Side-chain substitutions in an antibody against the Der KH-like domain

The target was the KH-like domain of the GTPase Der from Levilactobacillus brevis: KRVQSATLNDVVMDAIALNPTPSDNGKRLRVYYATQVAIAPPTFVVFVNDPKMMHFSYERFLENQIREHFDFEGTPIHLIERARK

The starting binder was an antibody Fv with heavy-chain and light-chain variable domains: VH: QVQLVESGGGVVRPGRSLRLSCAASGFTFSSYIMNWVRQAPGKGLEWVAYILEGGVTKYYRDSVKGRFTISRDDSKNTLYLQMNSLRTEDTAVYYCARLNSEPGLGGMEYYYLDVWGLGTTVTVSS VL: DIVMTQSPLSLSVTPGEPASISCRSSQSLMDFVGKNIVDWYLQKPGHSPQLLIYLASKRFSGVPDRFSGSGSGTEYTLKISRVEAEDVGVYYCMQNSRKPFTFGQGTKLEIK

Predicted complex (target, then binder):
Amino acid sequence: KRVQSATLNDVVMDAIALNPTPSDNGKRLRVYYATQVAIAPPTFVVFVNDPKMMHFSYERFLENQIREHFDFEGTPIHLIERARK
Amino acid sequence: QVQLVESGGGVVRPGRSLRLSCAASGFTFSSYIMNWVRQAPGKGLEWVAYILEGGVTKYYRDSVKGRFTISRDDSKNTLYLQMNSLRTEDTAVYYCARLNSEPGLGGMEYYYLDVWGLGTTVTVSS
Amino acid sequence: DIVMTQSPLSLSVTPGEPASISCRSSQSLMDFVGKNIVDWYLQKPGHSPQLLIYLASKRFSGVPDRFSGSGSGTEYTLKISRVEAEDVGVYYCMQNSRKPFTFGQGTKLEIK
């Protein structure tokens, strides 16, 4: 199952509005956009300023928001953080 | 009663392989993130790897990445650790541990290792 | 990797007296809403570890109320108000804020 990129980005931005991204020493994890790169298993890349700033709990939160919105319930999904070039 | 029991430990020479198993009972195994944590003789605890629900997403400490493979068979309620290219520094008691969570606000979840197995001993020596 | 540094590494306590164990992290373990992502575990002699405290201060089910946790950011403390013989073992702090998860080096508690 492949989701529309515009809808995926809406889901991610709504999740961030609900729970702000982590910050460390005045620097905040910034999410620029997300895209789906595979379907079996559904795999999503979130492009960020610094992947090392992703917290385990926050990554799980984003995964759960994607799973819930697109009805992947019971489906393992894979979330990857990458730096924007 | 929630229980985790490891097996498959033993004494092997460097460069060899072992497969550890962790049998789970008393809970819905497929609903939990599972971990391996090890403890070298006389040393502290060292986290090794986790595997998320569904068995697709895995993460390893750097020192074992490429040599160890964590996996799960939810139909058998069993967690595995395939350990290849073993080194003397891999000598340890290996524990499996369940990562449980409690909900926070806004759909957040916070995690802790609430159930630990009994441990299985791996000795890598020449 | 986040380094967790415990102090002291060993401690001898007279039964009935308090004990205090510190854990310092190399980076803040506080999340965006102020939760401190630190656990405390006890490993009794000859046993596997058991959870005592999670989220820095929350006592796990069945843990006696003489155990308490506190701290914020990079500094965390486990306190035992009155040490009992059954409290002997090695105490570890642990973080699951960032991957890989890491433990402190352990604090061995003994009875005088």
């Amino acid at each position: 199952k492949r989701v529309q990129s515009a809808t995926l980005n809406d889901v991610v931005m709504d999740a961030i509005a609900l729970n702000p991204t982590p910050s460390d020493n005045g620097k905040r994890l910034r999410v620029y956009y997300a895209t789906q790169v595979a379907i079996a298993p559904p795999t999503f890349v979130v492009f960020v300023n610094d992947p090392k700033m992703m917290h385990f709990s926050y990554e799980r939160f984003l995964e759960n928001q994607i799973r819930e919105h697109f009805d992947f319930e019971g489906t393992p999904i894979h979330l990857i953080e990458r730096a924007r070039k | 009663q929630v229980q985790l029991v490891e097996s498959g430990g033993g004494v092997v020479r460097p460069g060899r392989s072992l497969r550890l198993s962790c049998a789970a009972s008393g809970f819905t195994f497929s609903s939990y993130i599972m971990n391996w944590v090890r403890q070298a003789p006389g040393k502290g605890l060292e986290w090794v790897a986790y595997i998320l629900e569904g068995g697709v997403t895995k993460y390893y400490r750097d020192s074992v990445k490429g040599r160890f493979t964590i996996s799960r068979d939810d139909s058998k309620n069993t967690l595995y650790l395939q350990m290849n290219s073993l080194r003397t520094e891999d000598t340890a008691v290996y524990y499996c541990a369940r990562l449980n969570s409690e909900p926070g606000l806004g759909g957040m979840e916070y995690y802790y290792l609430d159930v630990w197995g009994l441990g299985t001993t791996v000795t890598v020596s020449s | 990797d986040i380094v967790m540094t415990q102090s002291p590494l060993s401690l001898s306590v007279t039964p009935g007296e308090p004990a205090s164990i510190s854990c310092r992290s190399s980076q803040s373990l506080m999340d965006f809403v102020g939760k401190n992502i630190v656990d405390w575990y006890l490993q009794k002699p000859g046993h596997s570890p058991q959870l005592l405290i999670y989220l820095a201060s929350k006592r796990f089910s069945g843990v006696p109320d003489r155990f308490s946790g506190s701290g914020s950011g990079t500094e965390y403390t486990l306190k035992i108000s009155r040490v009992e013989a059954e409290d002997v073992g090695v105490y570890y702090c642990m973080q699951n804020s960032r991957k890989p998860f890491t433990f402190g080096q352990g604090t061995k508690l003994e009875i005088k």

Numbering runs sequentially along each chain. The site centred on a target helix bearing F56, S57, E59, R60 and F61, flanked by loop residues including N19, D24, H55 and P76. At the start, target F56 lay against heavy-chain Y50, L99 and Y111 and light-chain K99 and F101. Salt bridges joined heavy-chain E53 to target R60, light-chain R98 to target D24, and light-chain K99 to target E59. All structures and binding effects here were computed, and confirming them would take experiments.

Each step was made on the best design so far, called the working design, and compared with it.

Step 1. Heavy-chain Y50F, in CDR-H2, left computed binding about the same and was not kept. Phenylalanine lay against target F56 just as tyrosine had, which suggests that the hydroxyl contributed little to this contact.

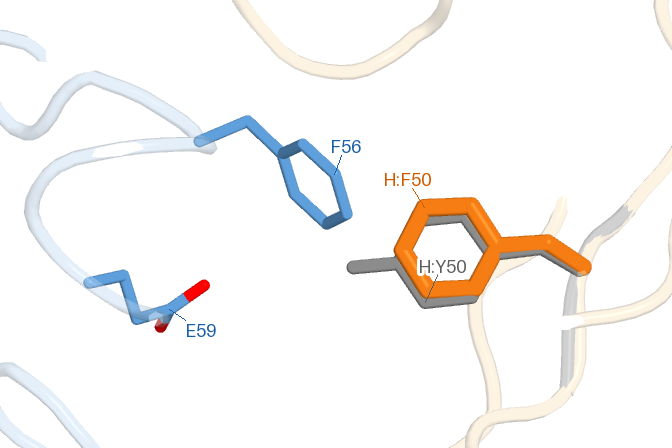
Heavy-chain Y50F is shown near target F56 and E59, with the old side chain gray, the new one orange and target residues blue. In every panel, a dashed line is a polar contact in that particular model; some don't hold up in repeat predictions, and the text doesn't count them.

Step 2. Heavy-chain Y111I, in CDR-H3, was predicted to weaken binding greatly and was dropped. Tyrosine had touched target F56 and R60 and hydrogen-bonded to R60, whereas isoleucine reached only F56. A flat ring can lie along an arginine in a way that a short, branched side chain probably could not reproduce. A new salt bridge from heavy-chain E109 to target R60 did not make up the difference.

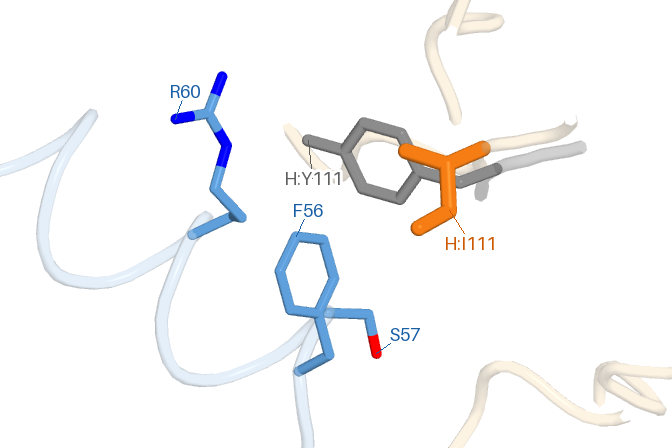
Heavy-chain Y111I is shown with target F56, S57 and R60.

Step 3. Heavy-chain G54W and Y110K, together with light-chain F32H, scored about level with the working design, and none was kept. The tryptophan, in CDR-H2, rested against target R67 and P76, where glycine had only grazed P76. The lysine lost tyrosine's faint contact with target S57. In CDR-L1, histidine traded packing against target N19 and P20 for a hydrogen bond to N19. These effects may have cancelled, or each may have been small.

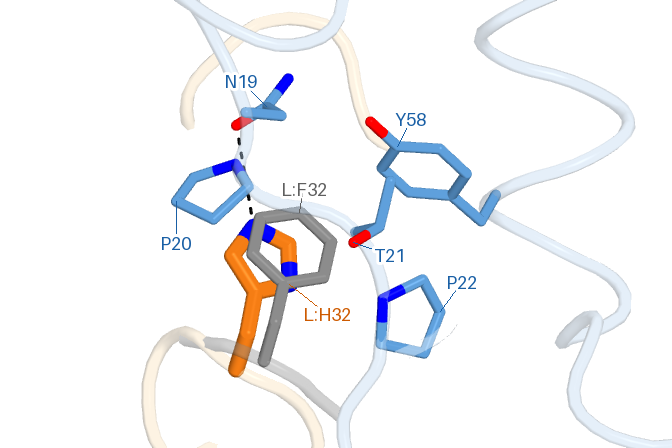
Light-chain F32H is shown with target N19, P20, T21, P22 and Y58.

Step 4. With light-chain R98K, in CDR-L3, computed binding went up, and the substitution entered the working design. Lysine preserved the salt bridge to target D24 and the packing against H55. It gave up arginine's hydrogen bond to H55, but bonded to the backbone of target K52 and touched M53. Its compact charged tip may have fitted this spot better than arginine's broad one.

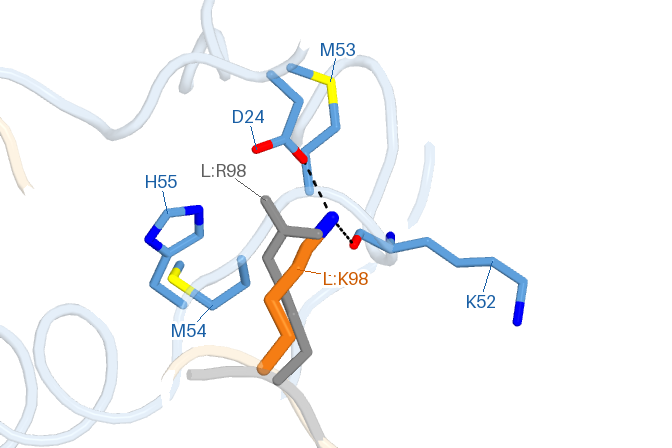
Light-chain R98K is shown with target D24 and K52 through H55.

Step 5. Heavy-chain Y110S, in CDR-H3, was predicted to be harmless but brought no gain, so it was left out. Tyrosine had only brushed target S57, and serine made no lasting contact. Unlike its neighbour at position 111, this ring appeared to do little at the interface.

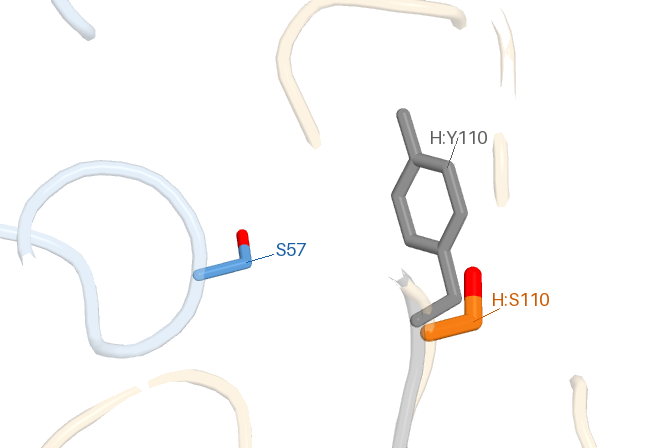
Heavy-chain Y110S is shown beside target S57.

Step 6. Heavy-chain L52R, in CDR-H2, came out far behind in the prediction and was rejected. Leucine had lightly touched target R60 and E63. Arginine formed salt bridges with target E59 and E63, but also placed its positive charge near R60. Repulsion, along with the cost of removing water from a charged group, probably outweighed the new pairings.

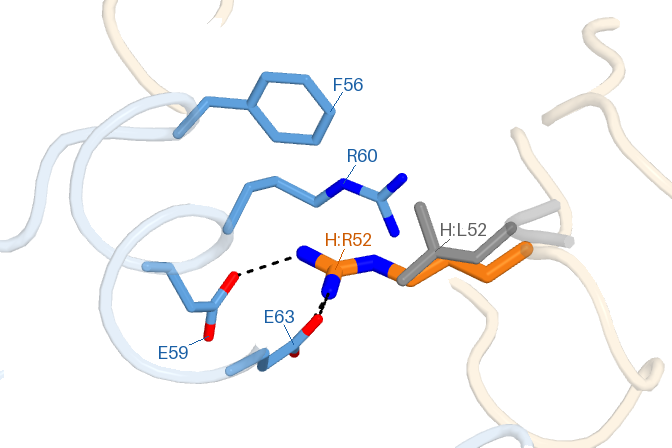
Heavy-chain L52R is shown with target F56, E59, R60 and E63.

Step 7. Heavy-chain M108Q was combined with light-chain F32L and S97R, and computed binding went down sharply, so all were discarded. In CDR-H3, methionine's packing against target N19, S57, Y58 and F61 gave way to glutamine's hydrogen bonds with N19 and S57. The leucine lay along target P20 through S23, where phenylalanine had covered N19 and P20. The arginine kept serine's backbone hydrogen bond to target F56, adding a salt bridge to D24 and contacts with H55. Backbone hydrogen bonds from heavy-chain G106 and E109 to the target also disappeared. A poorer fit of CDR-H3 was a plausible cause, but no single substitution could be blamed.

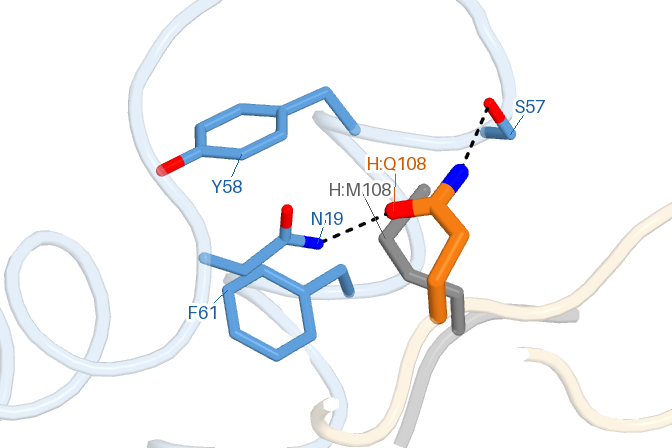
Heavy-chain M108Q is shown with target N19, S57, Y58 and F61.

Step 8. Heavy-chain Y111F was predicted to be probably harmful, and tyrosine stayed. Phenylalanine still lay against target F56 and R60, and also touched S57, but the hydrogen bond to R60 was gone. Read alongside step 2, this suggests that the ring did much of the work and that the hydroxyl likely added to it.

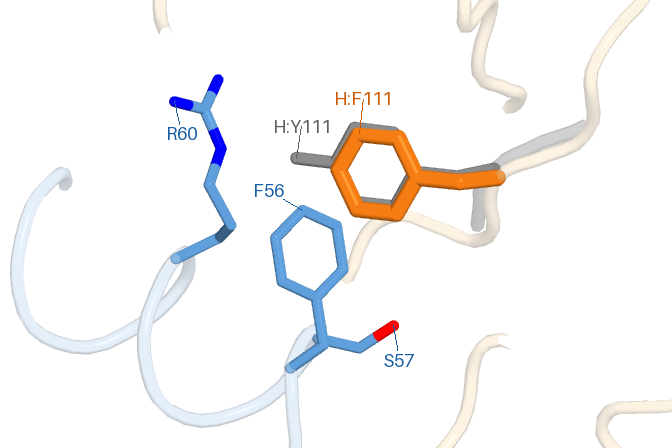
Heavy-chain Y111F is shown with target F56, S57 and R60.

Step 9. Heavy-chain G107V, in CDR-H3, came out about even in the prediction and was not adopted. Valine turned glycine's glancing contact with target F61 into fuller packing, but the extra hydrophobic contact gave no evident advantage.

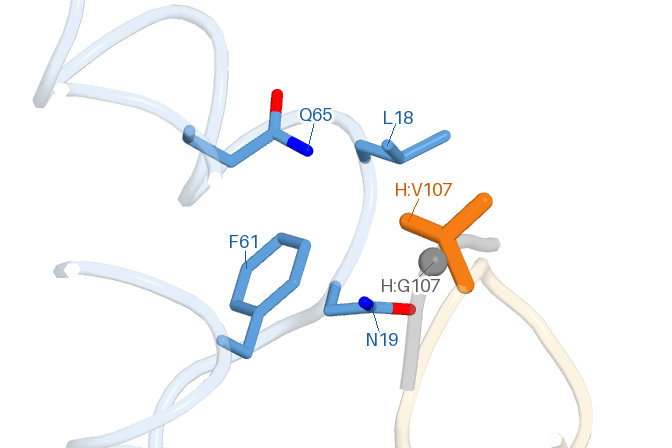
Heavy-chain G107V is shown with target L18, N19, F61 and Q65.

Step 10. At the same position, heavy-chain G107W scored below the working design and was set aside. Tryptophan covered target F61, which glycine had hardly reached, and extended to Q65 and E68. Since valine had been tolerated, the cost may have come from fitting such a bulky ring against polar residues.

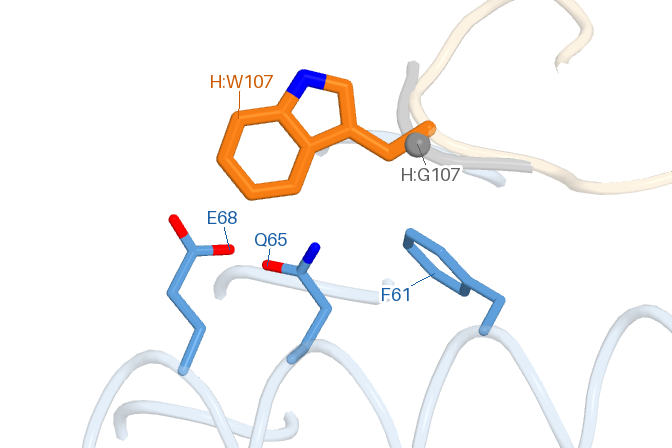
Heavy-chain G107W is shown with target F61, Q65 and E68.

Step 11. Light-chain K98Y was predicted to weaken binding, so lysine remained. Tyrosine rested against target K52, M53 and H55 and hydrogen-bonded to H55, but lost the salt bridge to D24 and the bond to the K52 backbone. Both lysine and arginine had paired with D24, which points to a benefit from positive charge here.

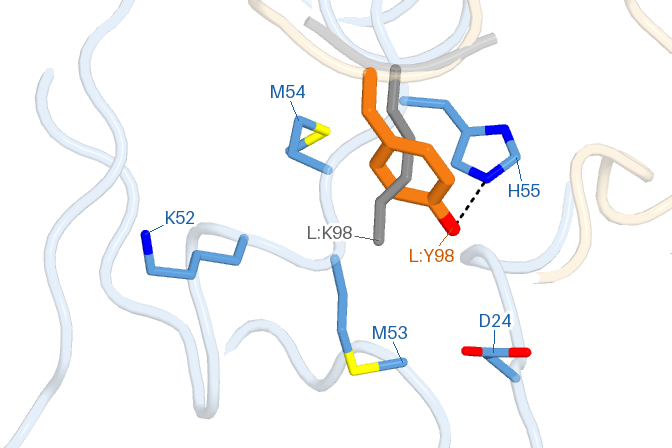
Light-chain K98Y is shown with target D24 and K52 through H55.

Step 12. Heavy-chain G107M made little difference to computed binding, and glycine was retained. Like valine, methionine made fuller contact with target F61 than glycine had. Its flexibility may have spared it the penalty seen with tryptophan.

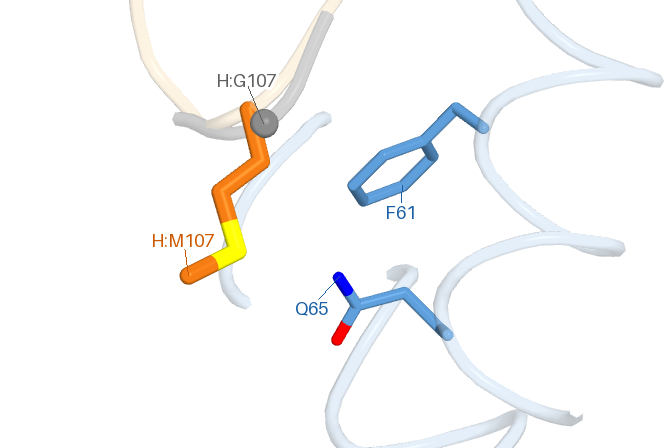
Heavy-chain G107M is shown beside target F61 and Q65.

Step 13. Heavy-chain L52A and M108V, with light-chain K98Y, scored roughly level with the working design and were not carried forward. Alanine only skimmed target R60, much as leucine had. Of methionine's partners, valine kept just target F61. Tyrosine again engaged target M53 and H55 while losing the salt bridge to D24, although light-chain Q27 now hydrogen-bonded to D24. Because K98Y alone had come out behind, the heavy-chain substitutions may have offset it, but the contacts did not clearly show how.

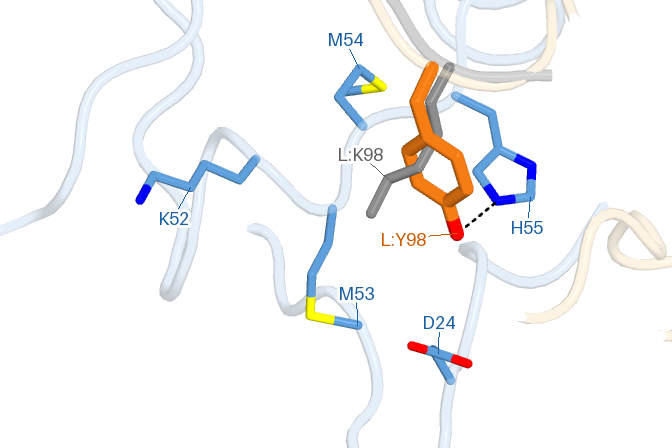
Light-chain K98Y is shown among target D24, K52, M53, M54 and H55.

Step 14. Heavy-chain G106R, in CDR-H3, was predicted to strengthen binding and joined light-chain K98 in the working design. Glycine had offered only a backbone hydrogen bond to target N19. Arginine kept it, hydrogen-bonded through its side chain to N19 and the backbone of target L18, and lay against L18. Its long stem and polar tip probably suited this edge of the site, adding interactions without sacrificing the old one.

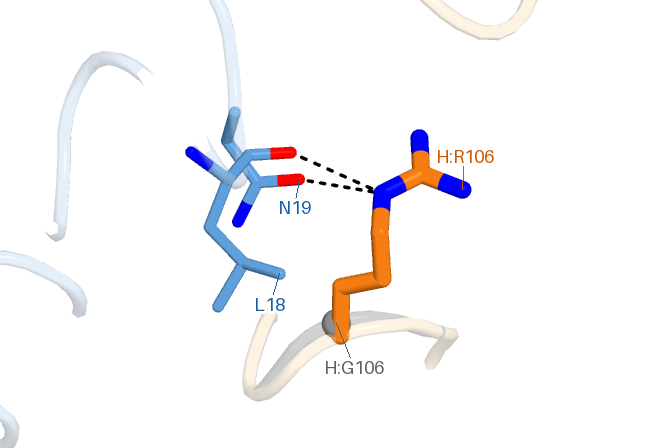
Heavy-chain G106R is shown with target L18 and N19.

Step 15. Heavy-chain G107T left computed binding essentially unchanged and was not kept. Where glycine had grazed target F61, threonine hydrogen-bonded to target Q65. Meanwhile heavy-chain R106 lost its side-chain hydrogen bonds to target L18 and N19, so a gain at one position may have been paid for next door.

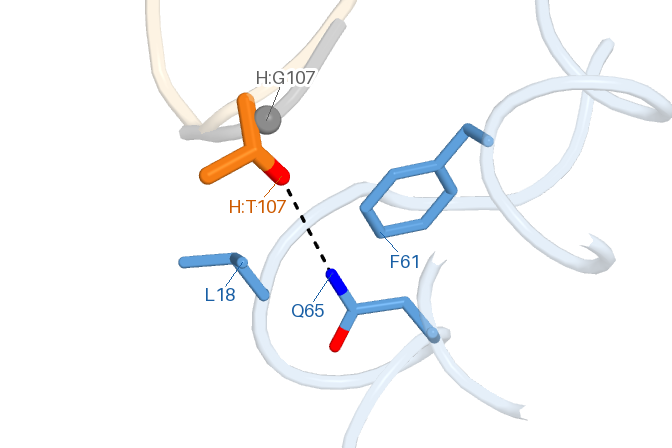
Heavy-chain G107T is shown with target L18, F61 and Q65.

Step 16. Heavy-chain L99M, in CDR-H3, was predicted to be neutral, and the working design stayed as it was. Methionine took over leucine's contact with target F56, which heavy-chain I33 now also touched. Either hydrophobic side chain seemed adequate.

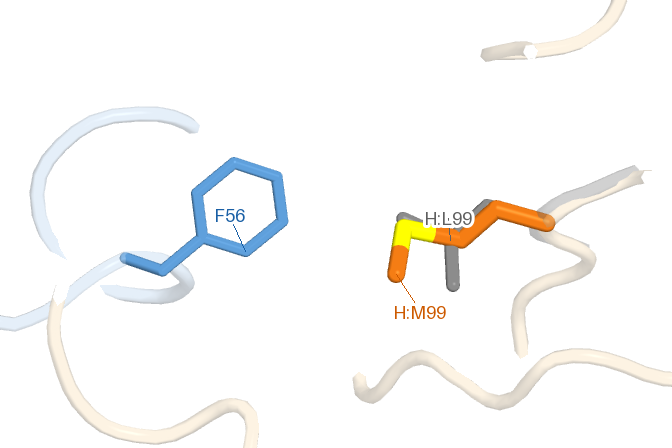
Heavy-chain L99M is shown beside target F56.

Step 17. Heavy-chain L99M, this time with light-chain V33Q and S97L, came out ahead in the prediction, and all three were kept. Methionine again lay against target F56. In CDR-L1, glutamine hydrogen-bonded to target N19, where valine had made no stable contact. The new leucine preserved serine's backbone hydrogen bond with target F56 and added packing against H55. As L99M alone had been neutral, the light-chain pair probably supplied the gain, though their shares could not be separated.

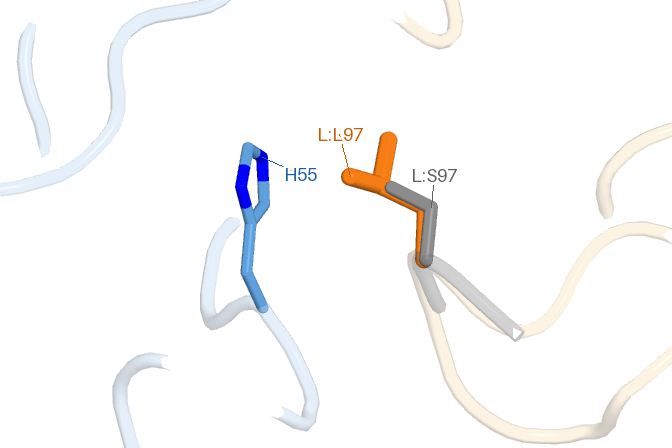
Light-chain S97L is shown beside target H55.

The design from step 17 was the best overall and scored far above the start, with a confidently predicted interface. It carried heavy-chain L99M and G106R and light-chain V33Q, S97L and R98K.

Its sequence was: VH: QVQLVESGGGVVRPGRSLRLSCAASGFTFSSYIMNWVRQAPGKGLEWVAYILEGGVTKYYRDSVKGRFTISRDDSKNTLYLQMNSLRTEDTAVYYCARMNSEPGLRGMEYYYLDVWGLGTTVTVSS VL: DIVMTQSPLSLSVTPGEPASISCRSSQSLMDFQGKNIVDWYLQKPGHSPQLLIYLASKRFSGVPDRFSGSGSGTEYTLKISRVEAEDVGVYYCMQNLKKPFTFGQGTKLEIK

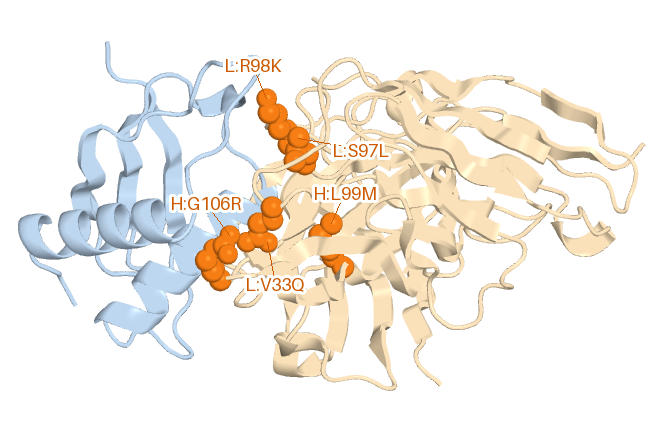
The whole final complex is shown with the target pale blue, the binder pale orange and the side chains that differ from the start as orange spheres.

Taken together, the predictions favored a binder that surrounded target F56 with aromatic and hydrophobic side chains, including heavy-chain positions 50, 99 and 111 and light-chain F101. On the heavy chain, position 50 accepted tyrosine or phenylalanine and position 99 leucine or methionine. Position 111 did best with tyrosine, which also engaged target R60. Around this core, the favored designs matched charges, with heavy-chain E53 facing target R60, light-chain K99 facing target E59, and light-chain position 98, preferably lysine, facing target D24.

At the rim, the predictions favored a long hydrogen-bond donor, heavy-chain R106, beside target L18 and N19. Light-chain Q33 near target N19 and light-chain L97 against target H55 were supported only as part of a group. Heavy-chain position 108 seemed best left hydrophobic against target F61, although it too was changed only in combinations.

The predictions argued against removing the ring at heavy-chain 111, placing arginine at heavy-chain 52 near target R60, putting tryptophan at heavy-chain 107, or exchanging light-chain K98 for tyrosine on its own. Added contacts often brought no computed gain, and the favored substitutions were ones that also preserved the salt bridge or backbone hydrogen bond already made at their position.